# Fitting a helical minibinder to a bacterial Hsp90 activator homologue

The binder covered a surface where aromatic and methionine side chains from strands and loops lay beside a helix, with acidic residues around the rim. That surface belonged to a bacterial Activator of Hsp90 ATPase homologue 1/2-like C-terminal domain-containing protein. All structures and outcomes here were predicted by computation, and none was measured.

Target sequence: MTTEKITILTAVNAKIEKVWQYYNQAQHIIHWNFATDEWCCPKVETDFIEGGKYLARMEAKDGSFGFDFEAVFDEIREPEWVAYTMGDGPRAEIEFREEGEKTVVKISFDPDQSHSREMQRDGWQAILNNFKKYAETH

Starting 64-residue minibinder: GKEEVLYFFKTLRKKLEEKGIGGKATARFLQFIIFEAVYVERNQDSEDTIEKKAEKLIEEFLAQ

Co-folded model of the target and the binder:
Amino acid sequence: MTTEKITILTAVNAKIEKVWQYYNQAQHIIHWNFATDEWCCPKVETDFIEGGKYLARMEAKDGSFGFDFEAVFDEIREPEWVAYTMGDGPRAEIEFREEGEKTVVKISFDPDQSHSREMQRDGWQAILNNFKKYAETH
Amino acid sequence: GKEEVLYFFKTLRKKLEEKGIGGKATARFLQFIIFEAVYVERNQDSEDTIEKKAEKLIEEFLAQ
């Protein structure tokens, strides 16, 4: 069976240069890369080149859980496109398109087949919404 | 809301420890805890619903 990608998007009220910087730089990612306030992202390491590694530490604030999100960059075309591969297979593609004073960020990713597509869409969308809030308020 | 998410975390941690899974959980499994927490927060799930969701996640992990 083929796996269809899940696509999400948001429009950020900021120019593409800021949106690109805030999405891809570690000092910014630590502030938005979580879906609910009960999680945090206390550390990000990124070698932001094609073939470079991306690592984001994810932790529950109450100390219950922690793990590393890891990926390798497949493509980087500044300021419009980033693609990376997570773990040993799933790919995500992030497109940035400036439309007037706003930037549309569209993410297309390979879902895990063992879990609800809607749960995965809503989880990724929650993080993307948090990014929008961060980029618009800093 | 937040109360439901915190109950979900505590419930999951307890159940994982009962199964001896703590340090054996994969990053993918833990990522789905994050995703389920979005629904737990949004839906204001009852404690009974949260217990069932925690059991289901653990069963899916063990079936891998």

Each trial made substitutions in the best binder so far, called the reference, and was compared with it.

## Trial 1: R13F and R28F

With R13F and R28F, predicted affinity fell sharply. Binder R13 had rested against target S64, and R28 had formed a salt bridge with target D112. The variant could not be placed reliably. Losing the charge pair may have hurt, but neither substitution was tested alone.

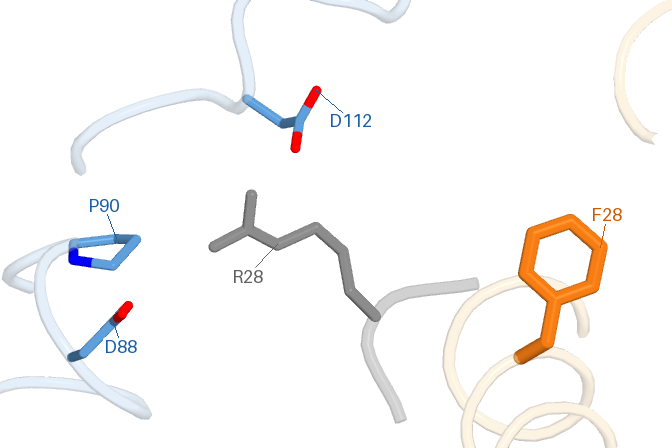
R28F overlaid on the reference pose, with the old side chain gray, the new orange, and target D88, P90 and D112 blue. These views use one predicted model apiece and draw its polar contacts as dashes; the text counts only contacts that most of the models share.

## Trial 2: F9Y and I33V

In the predictions, F9Y with I33V appeared to compromise binding. Both original side chains had touched target W39 and F65. No dependable pose emerged, so I could only suspect an awkwardly buried hydroxyl or a gap left by the shorter valine.

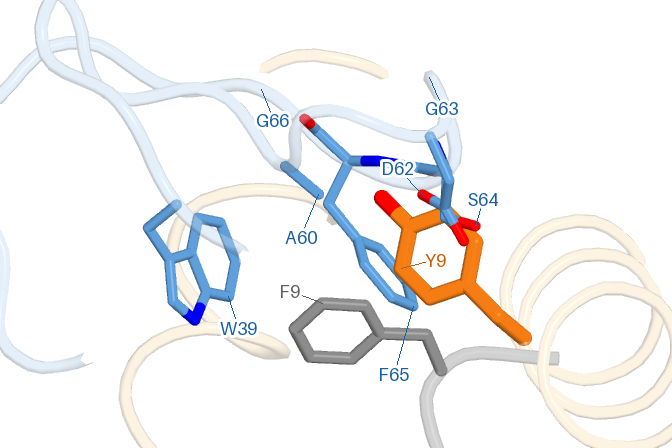
F9Y overlaid on the reference pose, near target W39, A60 and F65.

## Trial 3: I34M

The predicted effect of I34M on binding was strongly positive. On the binder's second helix, isoleucine had met target W39 and F67; methionine kept W39 and exchanged F67 for A35 and M58. Its longer, unbranched chain probably reached further into this hydrophobic patch. This variant became the reference.

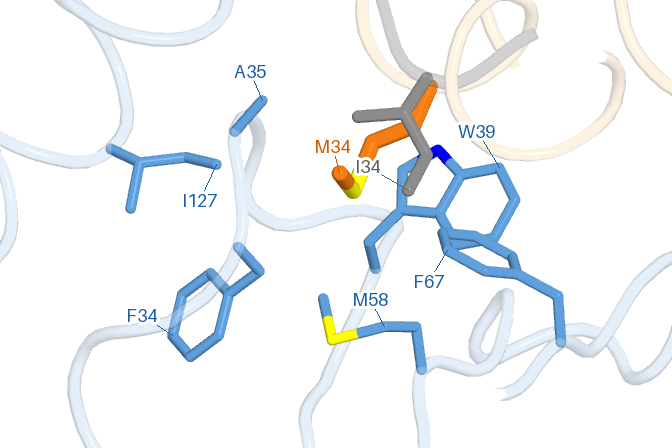
I34M among target A35, W39, M58 and F67.

## Trial 4: L16F and F35L

The L16F/F35L variant, set against the reference, was a much weaker predicted binder. Binder F16 made fuller contact with target F65, but L35 kept only M119 and G123 on the target helix, losing Q120 and W124. That smaller footprint seemed the likelier cause.

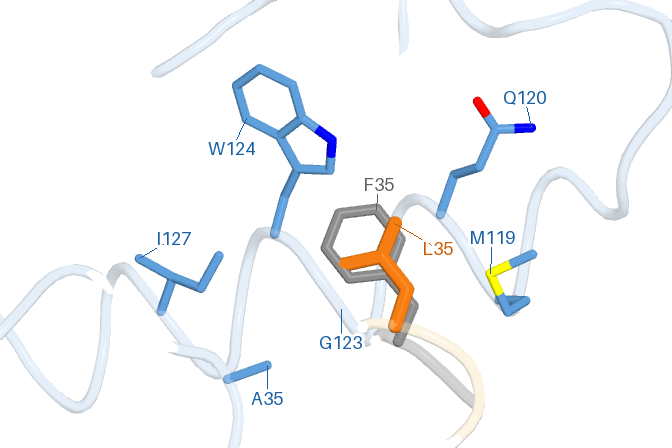
F35L beside target M119, Q120, G123 and W124.

## Trial 5: M34I and F35L

When the binder carried M34I and F35L, its computed affinity dropped steeply, and its placement became uncertain. Undoing the favorable methionine could have been enough, so the leucine's share remained unknown.

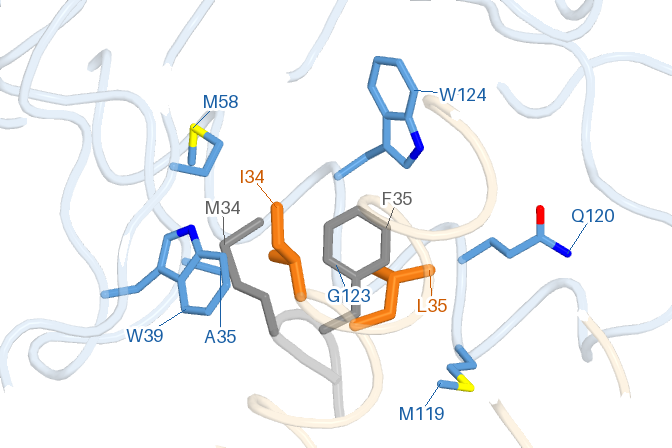
M34I and F35L near target W39, M58 and W124.

## Trial 6: F9L and L30K

As modelled, F9L with L30K appeared roughly neutral. Binder L9 retained only target F65 from the ring's broad contacts. Binder K30 still lay against target F67 and added a hydrogen bond to the G66 backbone. Gains may have offset losses, and the reference stayed unchanged.

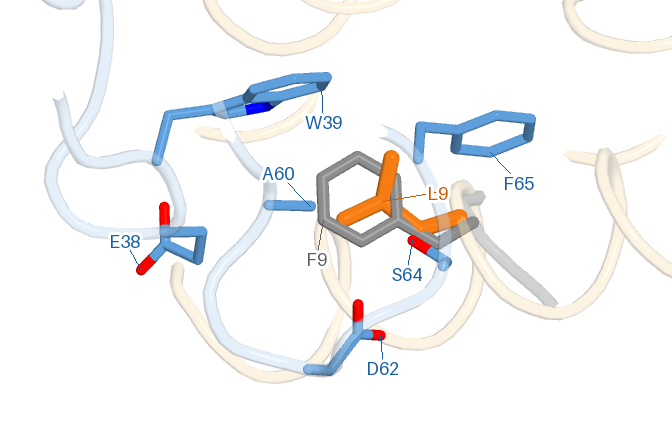
F9L near target E38, W39, A60 and F65.

## Trial 7: L12Y

The computed effect of L12Y on binding was strongly negative. Both side chains at this first-helix position touched target F65, so the contacts did not explain the drop. Perhaps the larger, more polar tyrosine fitted poorly within the binder itself.

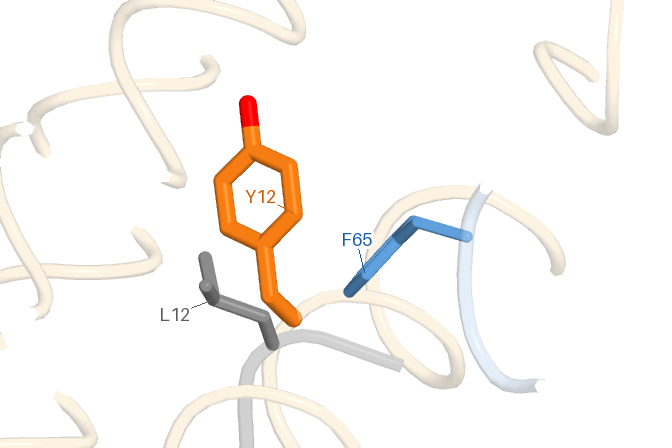
L12Y beside target F65.

## Trial 8: K2L and F32R

The K2L/F32R variant was predicted to bind more weakly than the reference. Binder L2 still touched target E38, but without a complementary charge. Binder R32 kept target H115 and M119 while losing D112 and Q120, suggesting that arginine filled this site less well than a ring.

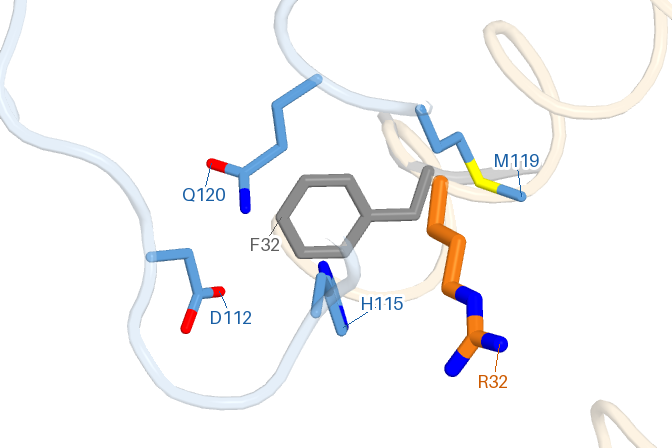
F32R among target D112, H115, M119 and Q120.

## Trial 9: M34V and F35Y

With M34V and F35Y, expected affinity fell a long way, and no trustworthy complex emerged. Valine probably lacked methionine's reach toward target M58, while the tyrosine hydroxyl may have crowded the target helix.

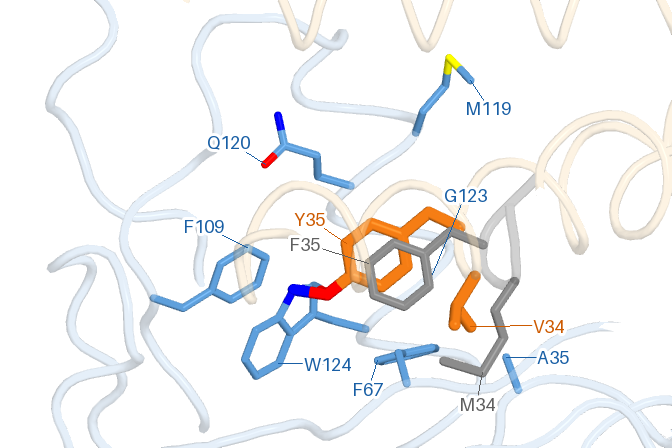
M34V and F35Y near target A35, F67, G123 and W124.

## Trial 10: A27S

In the predictions, A27S appeared neutral. Serine lay against target F67 as alanine had, suggesting room for a small polar group at this end of the binder's second helix. It was not carried forward.

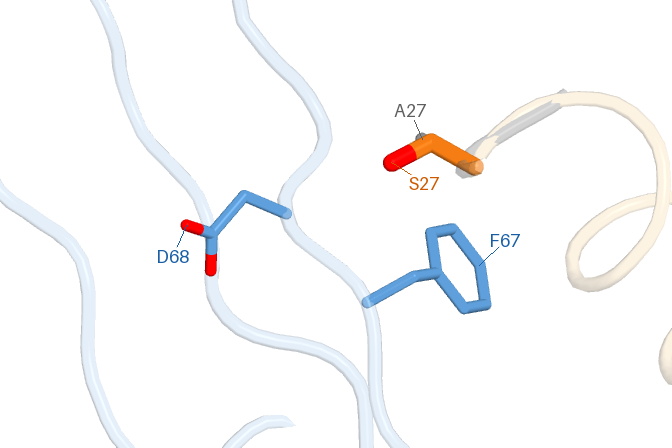
A27S beside target F67 and D68.

## Trial 11: M34Y and E60Y

The modelled effect of M34Y with E60Y was strongly negative, leaving the binding pose unresolved. A rigid ring may not have fitted where methionine met target A35, W39 and M58. However, binder E60 on the third helix had touched target H115, and its replacement could also have mattered.

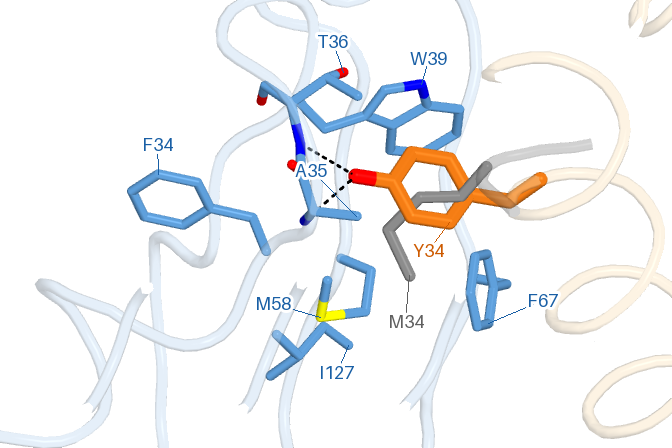
M34Y among target A35, W39 and M58.

## Trial 12: R28T and M34R

The R28T/M34R variant was a far weaker predicted binder than the reference. Threonine gave up the salt bridge that binder R28 now made with target D88, and only grazed D112. Binder R34 still reached target W39 and M58, but presumably paid for bringing charge into a hydrophobic site.

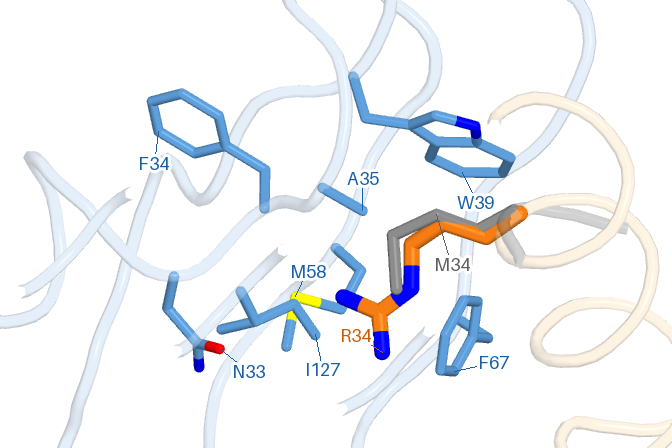
M34R among target A35, W39, M58 and F67.

## Trial 13: A37K and E41K

When the binder carried A37K and E41K, predicted affinity fell sharply, with no reliable pose to inspect. Binder A37 had just brushed target T36 and W39, so lysine may have been too large there. Binder E41 had sat near the like-charged target E38, where a positive charge looked reasonable, but this pairing could not separate the effects.

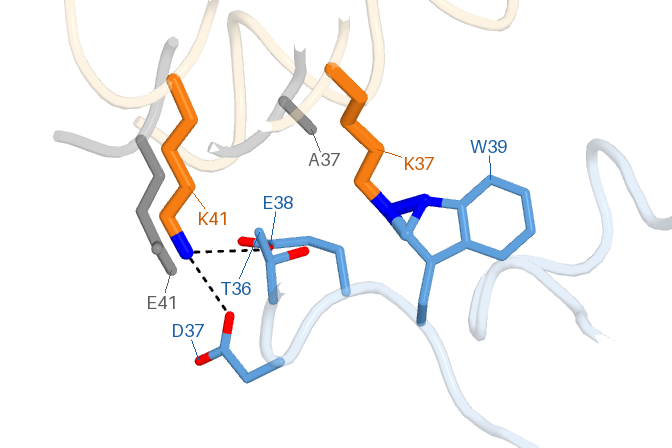
A37K and E41K near target T36, E38 and W39.

## Trial 14: F35D and V38S

As computed, F35D with V38S appeared to compromise binding severely. Binder F35 had covered the target helix, and V38 had touched target A35, T36 and A126. The variant's placement was uncertain, but small polar replacements probably removed much of that packing.

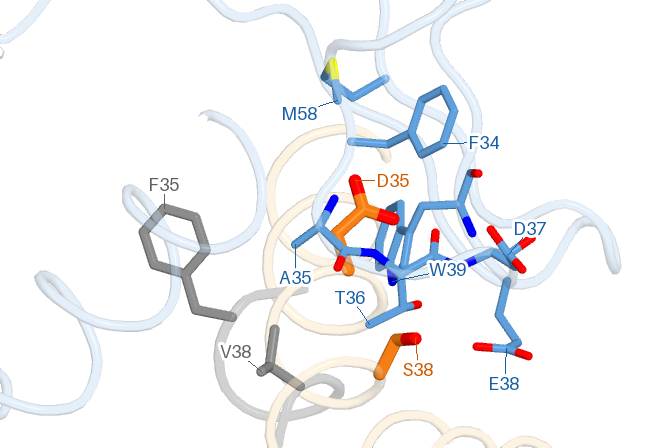
F35D and V38S overlaid on the reference pose, with target A35, T36 and W39.

## Trial 15: F32L and A37M

The predicted effect of F32L with A37M was strongly negative, and the complex was poorly defined. Leucine may have covered less of the site around target H115 and M119. Binder position 37 had also been enlarged again, consistent with limited room near target W39.

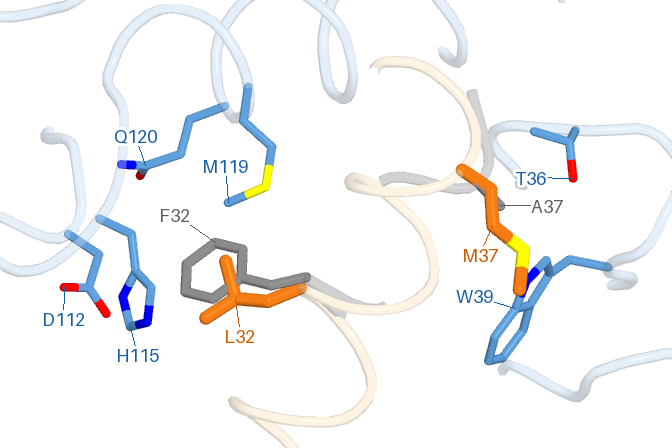
F32L and A37M with target T36, W39, H115 and M119.

## Trial 16: G22L and E41K

The G22L/E41K variant, set against the reference, was a stronger predicted binder. Binder K41 replaced a likely repulsion with a salt bridge to target E38, whereas L22, in a binder loop, only skimmed target F65. Charge reversal seemed the likelier contributor, though it was not isolated, and this cast suspicion on A37K in trial 13. Both G22L and E41K were carried forward.

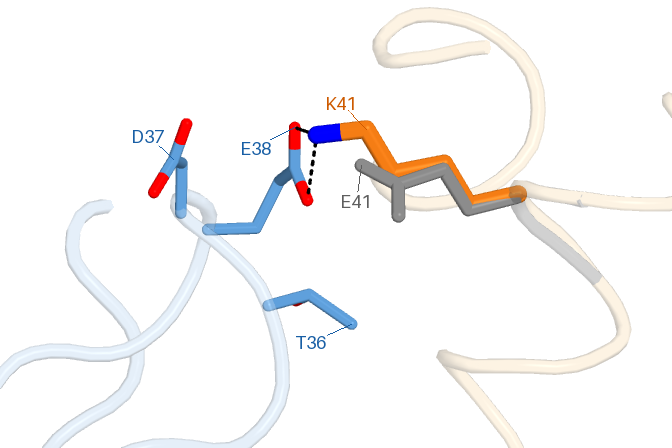
E41K beside target T36, D37 and E38.

## Trial 17: Y39I and F61Y

With Y39I and F61Y, modelled affinity rose, and both entered the reference. Binder Y39 had hydrogen-bonded to target D122 and the E118 backbone; isoleucine kept only the packing against M119. Binder Y61 lightly touched target H115. Elsewhere, binder R28 gained contact with target P90, and binder E36 with target M119. A subtle repacking may have outweighed the lost hydrogen bonds, but the contacts gave no clear explanation.

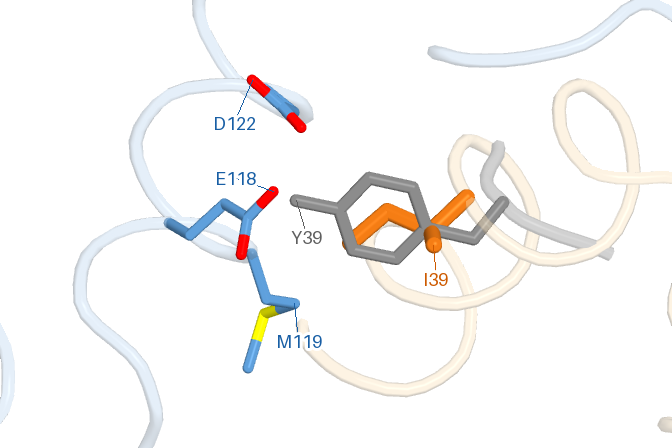
Y39I beside target E118, M119 and D122.

## Trial 18: L30Y and F35G

In the predictions, L30Y with F35G appeared to weaken binding greatly. Binder Y30 gave up target F65, kept F67 and reached W39 and M58, but G35 scarcely met the target helix. The missing ring, perhaps with glycine's poor helix propensity, probably outweighed any new packing.

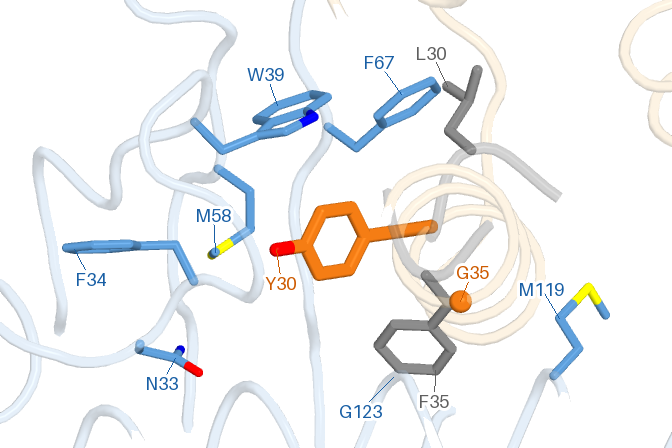
L30Y and F35G with target W39, M58, F67, M119 and G123.

## Trial 19: F35S

The computed effect of F35S on binding was strongly negative. Serine retained target M119 but lost Q120, G123 and W124. This substitution isolated binder position 35 and supported the inference that a broad hydrophobic ring suited the space over the target's glycine.

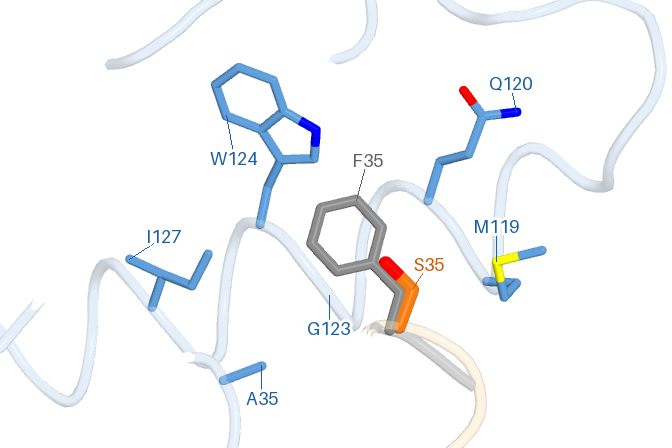
F35S beside target M119, Q120, G123 and W124.

## The resulting design

The best design came from trial 17 and carried G22L, I34M, Y39I, E41K and F61Y. It was predicted to bind far better than the start, with a confidently modelled interface.

Final sequence: GKEEVLYFFKTLRKKLEEKGILGKATARFLQFIMFEAVIVKRNQDSEDTIEKKAEKLIEEYLAQ

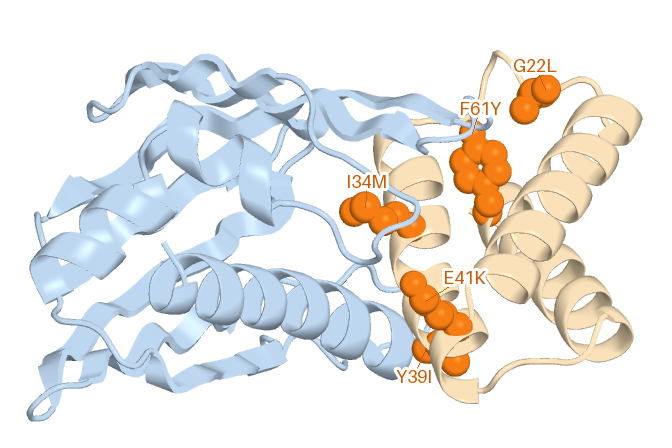
The final complex, with the target pale blue, the binder pale orange, and side chains differing from the start as orange spheres.

## What this target wants from a binder

The predictions favored a hydrophobic center on the binder's second helix. The clearest evidence supported flexible M34 against target A35, W39 and M58, and aromatic F35 against target M119, Q120, G123 and W124. Every variant replacing either fared much worse. Binder F9, L30, F32, I33 and V38 extended the packing, although they were changed only in pairs, and L9 with K30 was tolerated.

At the acidic rim, the predictions favored positive side chains: binder R28 by target D88 and D112, and binder K41 by target E38. Binder R42 paired with target D122 but was never varied. Isoleucine served at binder position 39, at least alongside Y61, without tyrosine's hydrogen bonds.

Within the binder, the predictions argued against tyrosine at 12 and against shrinking F35 or making it polar. With less certainty, since most of the evidence came from paired substitutions, they also disfavored branched, aromatic or charged residues at 34, losing the ring at 32, and long side chains at 37.